# Side-chain changes in a minibinder against a protein adenylyltransferase

The starting design is a 65-residue minibinder that lays its first and third helices and its C-terminal loop against a protein adenylyltransferase.

Target sequence: MLTADDILGALAEHRERIRSLGVRRIGVFGSFARGEEHEESDIDILIEFKEGGRSFDTYMDLKFFLEDLFGRRVDLVDRDAIKPALAPHILRNVRYVPGV

Starting design: MTEARRRENDRLRRKLRRLERAGRIDEAMALLRQIAREHPELADAAYILMFILRPDENFYEPIPF

Predicted structure:
């Protein structure tokens, strides 16, 4: 069964590709970060784009890349799109890839 | 992801890109709202793309927070 450590390891393996898509930081949150995932859980990924890196194309390219990489649905969330009142709740449990 | 599903996603992406580049933002927003209703597997992407097109108006609330 896929785990948060597996996800973080795969993201780290592809860090140059992810950075080339304008990403400054990337991490896992949600059920995987809490250890509550089950066999069919969607993967919740949080990203922060660097200045000028966010675009329609970079977001879509990253989403397709991640879904191909993990073979399942990825809920790819832009940190800046989160409602401010909800951000602390989500960020509390995010596990970031070192050095992205 | 099936090959048919990948082709449909690529078609929707190209249509959205065409609208965005033409400055037809209201039409791109309407299509994104339609995608969110009709394609639950793409709803997260649709909401984020709406934020990218109109950052002052939309904030995404992730379901599993």
């Amino acid at each position: 069964m896929l785990t948060a450590d597996d996800i973080l390891g795969a993201l780290a393996e592809h860090r140059e590709r992810i950075r080339s898509l304008g990403v400054r930081r990337i991490g896992v949150f949600g059920s995987f970060a809490r250890g509550e995932e089950h066999e069919e859980s969607d993967i919740d990924i949080l990203i922060e784009f660097k200045e000028g890196g966010r675009s329609f194309d970079t977001y879509m390219d990253l989403k397709f890349f991640l879904e191909d990489l993990f073979g399942r649905r990825v809920d790819l969330v832009d940190r800046d799109a989160i409602k401010p009142a909800l951000a602390p709740h989500i960020l509390r449990n995010v596990r970031y890839v070192p050095g992205v | 992801m099936t090959e048919a599903r990948r082709r449909e996603n690529d078609r929707l992406r190209r249509k959205l890109r065409r609208l965005e580049r033409a400055g037809r933002i209201d039409e791109a927003m309407a299509l994104l709202r339609q995608i969110a209703r009709e394609h639950p597997e793409l709803a997260d992407a649709a909401y984020i793309l709406m934020f990218i097109l109109r950052p002052d108006e939309n904030f995404y609330e992730p379901i599993p927070f």

Binder helix 3 sets Ala45, Ile48, Leu49 and Ile52 around target Tyr59, which forms a hydrophobic patch with Phe56 and Met60. Helix 1 adds Leu16 to this patch and pairs arginines with target Asp57 and Asp61, while the loop runs across target Ala81, Lys83 and Ile90.

All structures and changes in binding here are predicted, not measured. Each mutant is compared with its parent sequence, the best design up to that point.

## 1. I48S and F59V

Binder Ile48 rests against target Tyr59 and Asp78, and binder Phe59 covers the target stretch from Ala81 to Pro84. The predicted affinity conferred by I48S and F59V trails that of the parent sequence, which is retained. The mutant cannot be placed reliably on the target. Both mutations remove nonpolar surface, a plausible cause, but their effects cannot be separated.

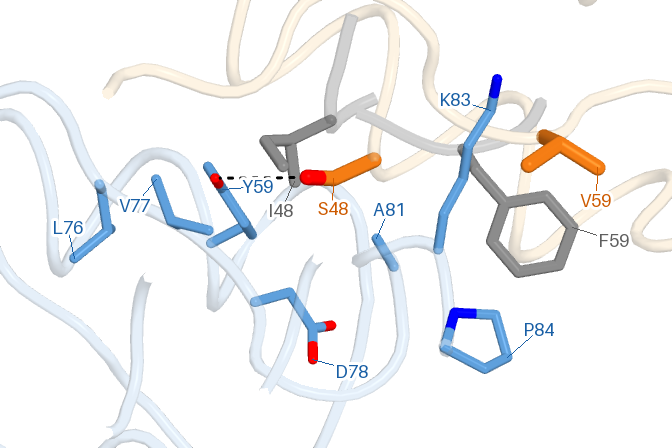
I48S and F59V near target Tyr59, Asp78, Ala81 and Pro84, with old side chains gray, new ones orange and target residues blue. Here and below, any dashes link polar atoms that lie close in one sampled model; the discussion ignores those that don't recur across predictions.

## 2. L16Y

Leu16, in binder helix 1, leans on target Phe56. Carrying L16Y, the binder is impaired in predicted binding, so leucine stays. No dependable bound structure emerges; perhaps tyrosine is too bulky or polar for this spot.

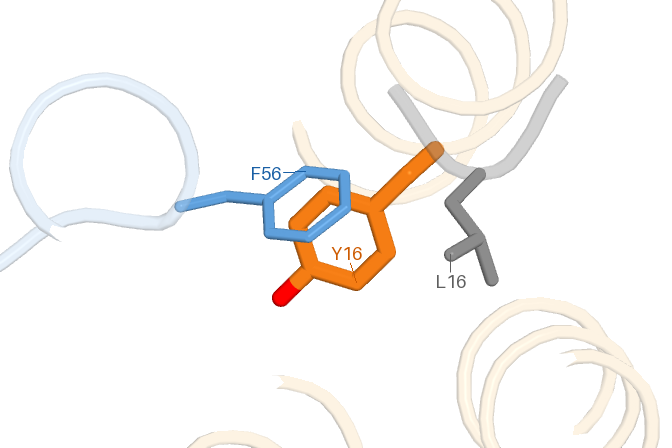
L16Y beside target Phe56.

## 3. D44A and I48F

Binder Asp44 forms a salt bridge with target Lys63 but also abuts the like-charged Asp75; binder Ile48 touches target Tyr59 and Asp78. With D44A and I48F, the binder is predicted to grip about the same, and neither is adopted.

Ala44 still touches target Asp75, and Phe48 additionally reaches target Phe49 and Arg54. However, the binder shifts, parting its Leu49 from target Tyr59 and Met60 and its Arg21 from target Asp57. Gains and losses may cancel.

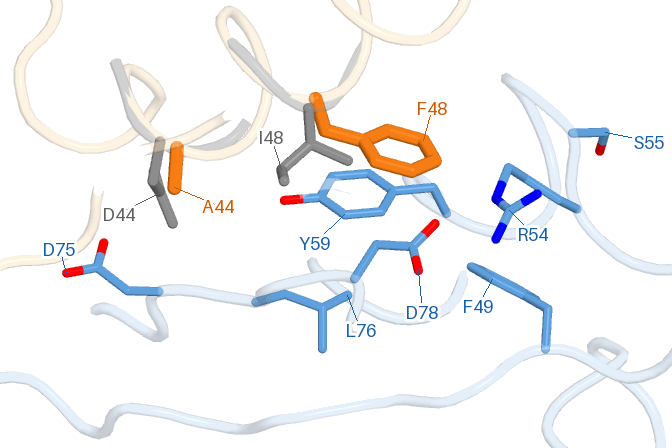
D44A and I48F with target Phe49, Arg54, Tyr59, Asp75 and Asp78.

## 4. R13F

Arg13, in binder helix 1, pairs with target Asp61. Introduced into the binder, R13F improves the computed affinity and enters the parent sequence. The ring lies against target Met60 and Phe64. Covering these hydrophobic side chains is probably worth more than a salt bridge that must compete with water.

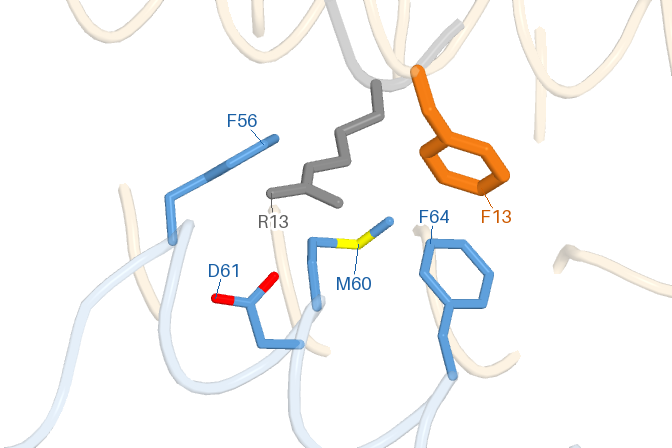
R13F among target Met60, Asp61 and Phe64.

## 5. L49W and F65T

Binder Leu49 sits among target Phe56, Tyr59 and Met60, while the terminal Phe65 now touches target His89. The L49W, F65T mutant is predicted to bind less tightly than the parent sequence and is set aside.

The binder moves, with Trp49 retaining only target Phe56 and Thr65 grazing target Asp44. Binder Phe13 trades target Phe64 for Phe56. Tryptophan may be too large for the site, though losing the terminal ring could also matter.

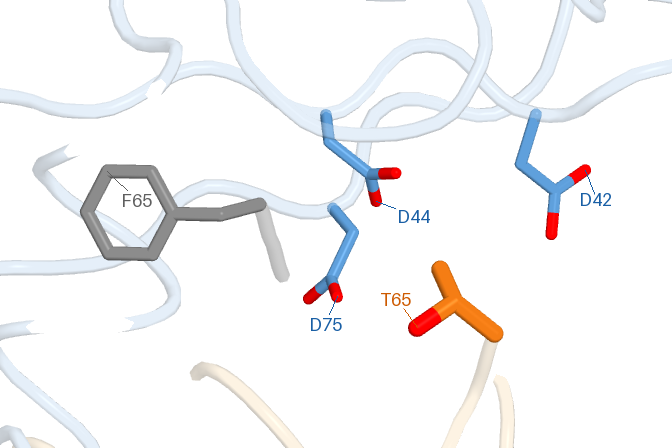
F65T near target Asp42, Asp44 and Asp75, with the parent overlaid on the new pose.

## 6. N9E

Asn9, in binder helix 1, has no consistent partner on the target. N9E is a predicted improvement for binding and is carried forward. Glu9 forms a salt bridge with target Arg73, suggesting that added reach and negative charge put an idle position to use.

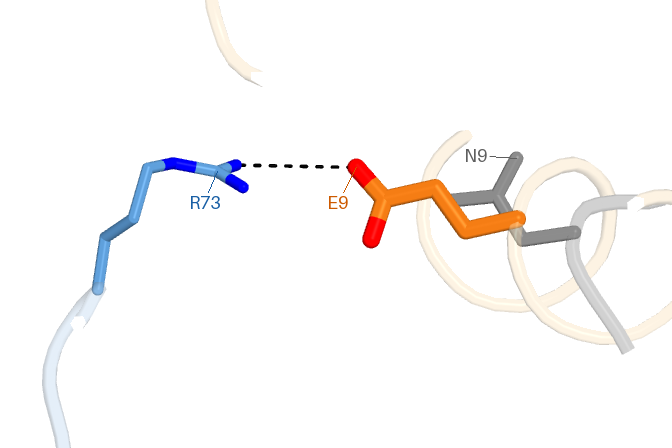
N9E beside target Arg73.

## 7. I52E

Ile52, in binder helix 3, nestles against target Arg54, Ser55 and Tyr59. The modelled affinity conferred by I52E falls far below that of the parent sequence, so isoleucine remains. The mutant's placement is uncertain. Despite the nearby arginine, burying a carboxylate against the tyrosine ring probably costs too much in lost hydration.

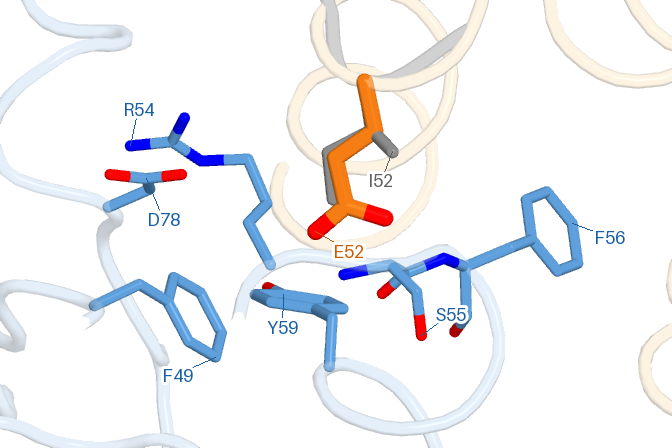
I52E overlaid on the parent's pose, near target Arg54, Ser55, Phe56 and Tyr59.

## 8. D44R

Binder Asp44, in helix 3, still faces the negative charge of target Asp75. Carrying D44R, the binder is improved in predicted binding and becomes the parent sequence. Arg44 forms salt bridges with Asp75 and the target's own Asp44. Reversing the charge apparently turns repulsion into attraction, which the earlier alanine could not supply.

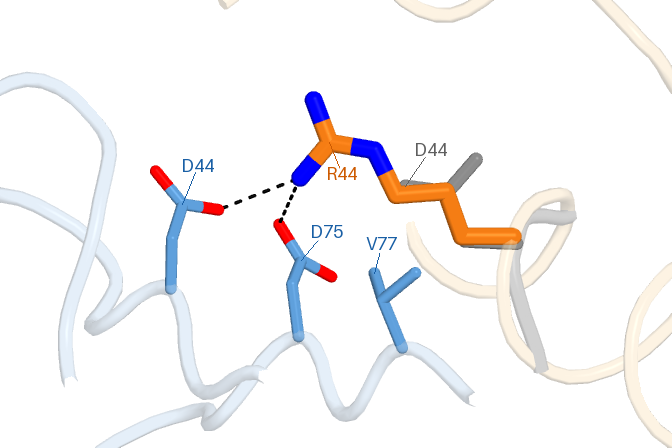
Binder mutation D44R with target Asp44, Asp75 and Val77.

## 9. L53T and F65I

Binder Leu53 contacts target Phe56, and binder Phe65 now lies on target Phe29 and Ile90. With L53T and F65I, the binder is expected to grip worse, and both are dropped. Ile65 keeps the same partners, whereas Thr53 scarcely reaches Phe56. This points toward position 53, although neither mutation is tested alone.

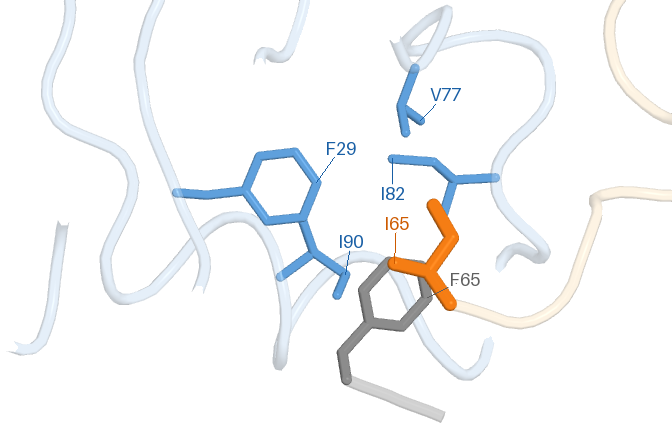
F65I near target Phe29 and Ile90, with the parent overlaid on the new pose.

## 10. R17H

Binder Arg17 bridges target Asp57 and Asp61 and lies along Met60. R17H compromises the predicted affinity, so arginine is kept. His17 touches target Phe56 and hydrogen-bonds to Asp57, but both salt bridges vanish, and binder Phe13 leaves target Phe64. A shorter, mostly neutral side chain seems unable to serve two carboxylates.

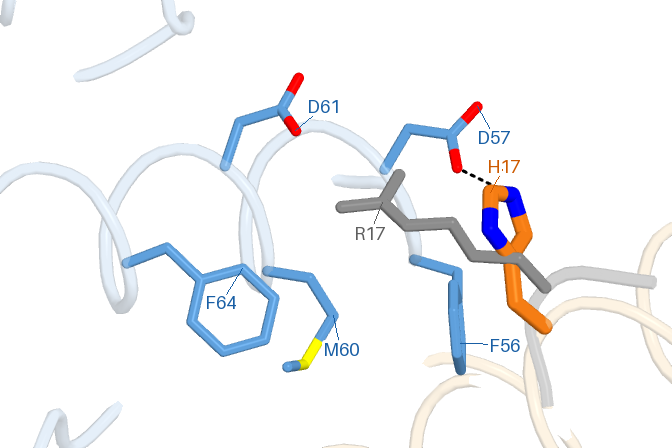
R17H with target Phe56, Asp57, Met60 and Asp61.

## 11. R5E and D10R

In binder helix 1, Arg5 sits near the like-charged target Arg73, and Asp10 makes no lasting contact. The R5E, D10R mutant is predicted to bind more tightly than the parent sequence and replaces it.

Glu5 pairs with target Arg73. Arg10 pairs with target Asp68, rests on Phe64 and hydrogen-bonds to that residue's backbone. Binder Glu9 also gains a salt bridge to target Lys63. Better charge matching is the likely reason, with each mutation's share unknown.

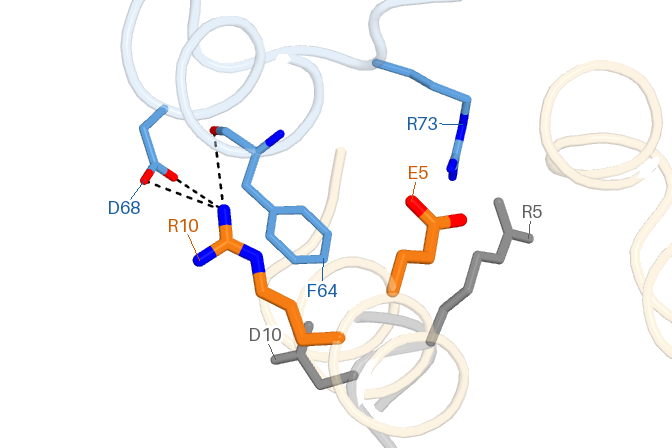
R5E and D10R with target Phe64, Asp68 and Arg73.

## 12. F51Q

Phe51, in binder helix 3, covers target Asp80 and Ala81. F51Q is a setback for computed binding and is not retained. Gln51 touches only Ala81, and elsewhere binder Leu32 loses target Phe56. The broad ring probably supports this part of the interface better than a flexible amide.

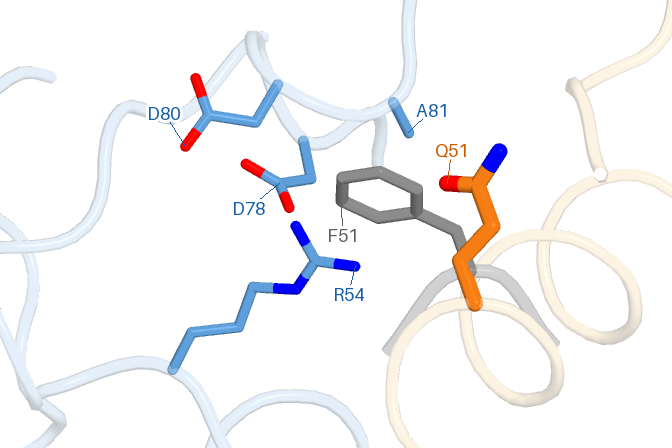
F51Q near target Asp80 and Ala81.

## 13. L49T

Binder Leu49 meets target Phe56, Tyr59 and Met60 together. The predicted affinity conferred by L49T lags far behind that of the parent sequence, which stands. No trustworthy binding arrangement is found. Short, polar threonine likely underfills the site; together with the tryptophan mutant, this suggests a need for a medium-sized hydrophobic residue.

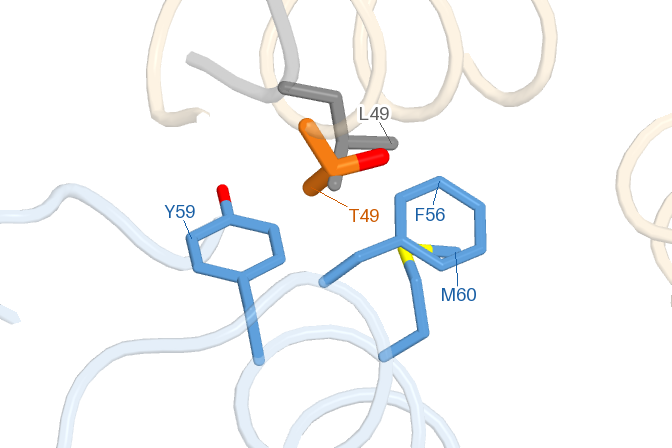
L49T among target Phe56, Tyr59 and Met60.

## 14. Y60Q

Tyr60, in the binder loop, lies over target Ala81, Ile82 and Lys83. Carrying Y60Q, the binder is essentially unchanged in predicted binding, and tyrosine stays. Gln60 only brushes Lys83, so the contacts do not explain the tie. This loop position may contribute little.

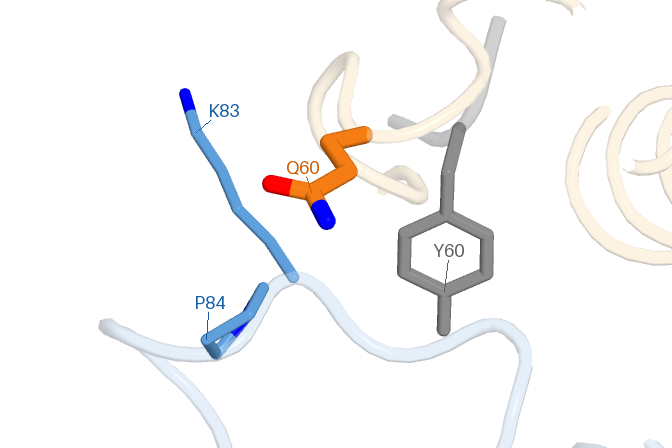
Y60Q near target Lys83 and Pro84, with the parent overlaid on the new pose.

## 15. R44K

Binder Arg44 pairs with target Asp44 and Asp75 and touches Val77. With R44K, the modelled grip is about the same, and arginine remains. Lys44 keeps just the Asp75 interaction, suggesting that positive charge matters more here than arginine's particular shape.

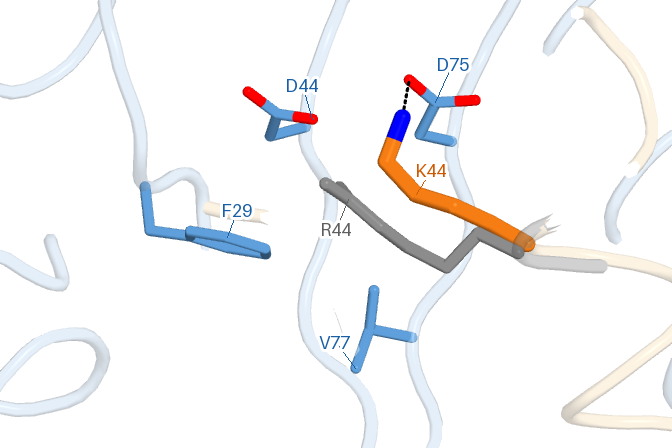
Binder mutation R44K with target Asp44, Asp75 and Val77.

## 16. R10N and L53F

Binder Arg10 engages target Phe64 and Asp68, while binder Leu53 touches target Phe56. Introduced together, R10N and L53F severely compromise the predicted affinity and are rejected.

Asn10 loses the salt bridge and hydrogen bond and hardly meets Phe64, and binder Glu9 separates from target Arg73. Phe53 still contacts target Phe56. Disruption along helix 1 is a plausible cause, but the larger ring may share responsibility.

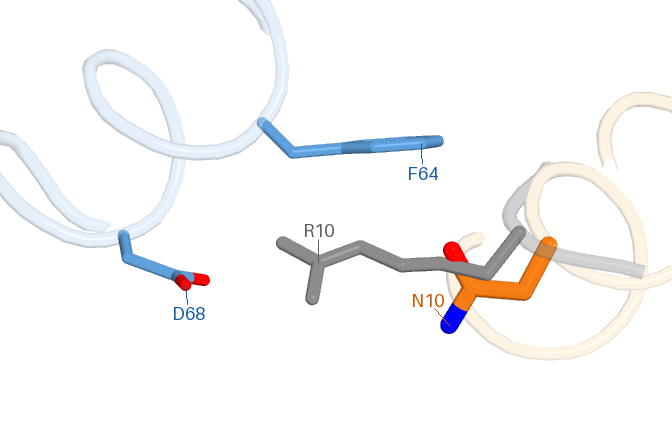
R10N near target Phe64 and Asp68.

## What this target wants

The best design overall carries R5E, N9E, D10R, R13F and D44R. It ranks far above the start in predicted binding, and its interface is modelled with confidence.

Final sequence: MTEAERREERRLFRKLRRLERAGRIDEAMALLRQIAREHPELARAAYILMFILRPDENFYEPIPF

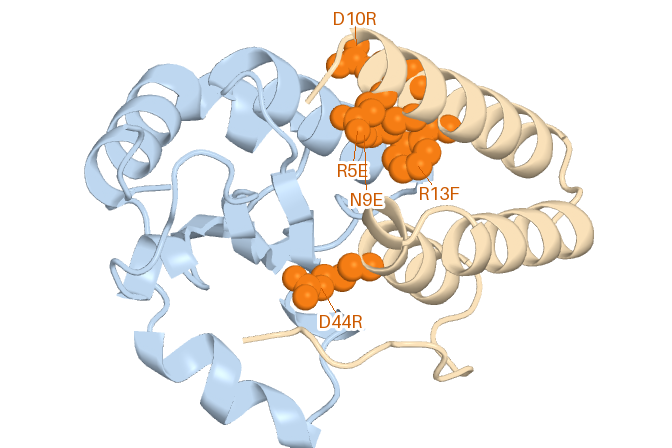
The final complex, with the target pale blue, the binder pale orange and side chains that differ from the start as orange spheres.

The predictions favor a closely fitted hydrophobic center over target Phe56, Tyr59, Met60 and Phe64. Binder Leu49 and Ile52 appear most important, supported by Phe13, Leu16 and probably Leu53, with Phe51 covering target Asp80 and Ala81.

Around that center, they favor complementary charges: glutamate at binder position 9 for target Arg73, arginine at 17 for target Asp57 and Asp61, and arginine or lysine at 44 for target Asp75. Binder Glu5 and Arg10, facing target Arg73 and Asp68, are favored as a pair. Binder position 60 tolerates glutamine.

The predictions disfavor polar replacements at binder positions 49, 51 and 52, tyrosine at 16, histidine at 17, probably excess bulk at 49, and like charges opposite target Arg73 or Asp75.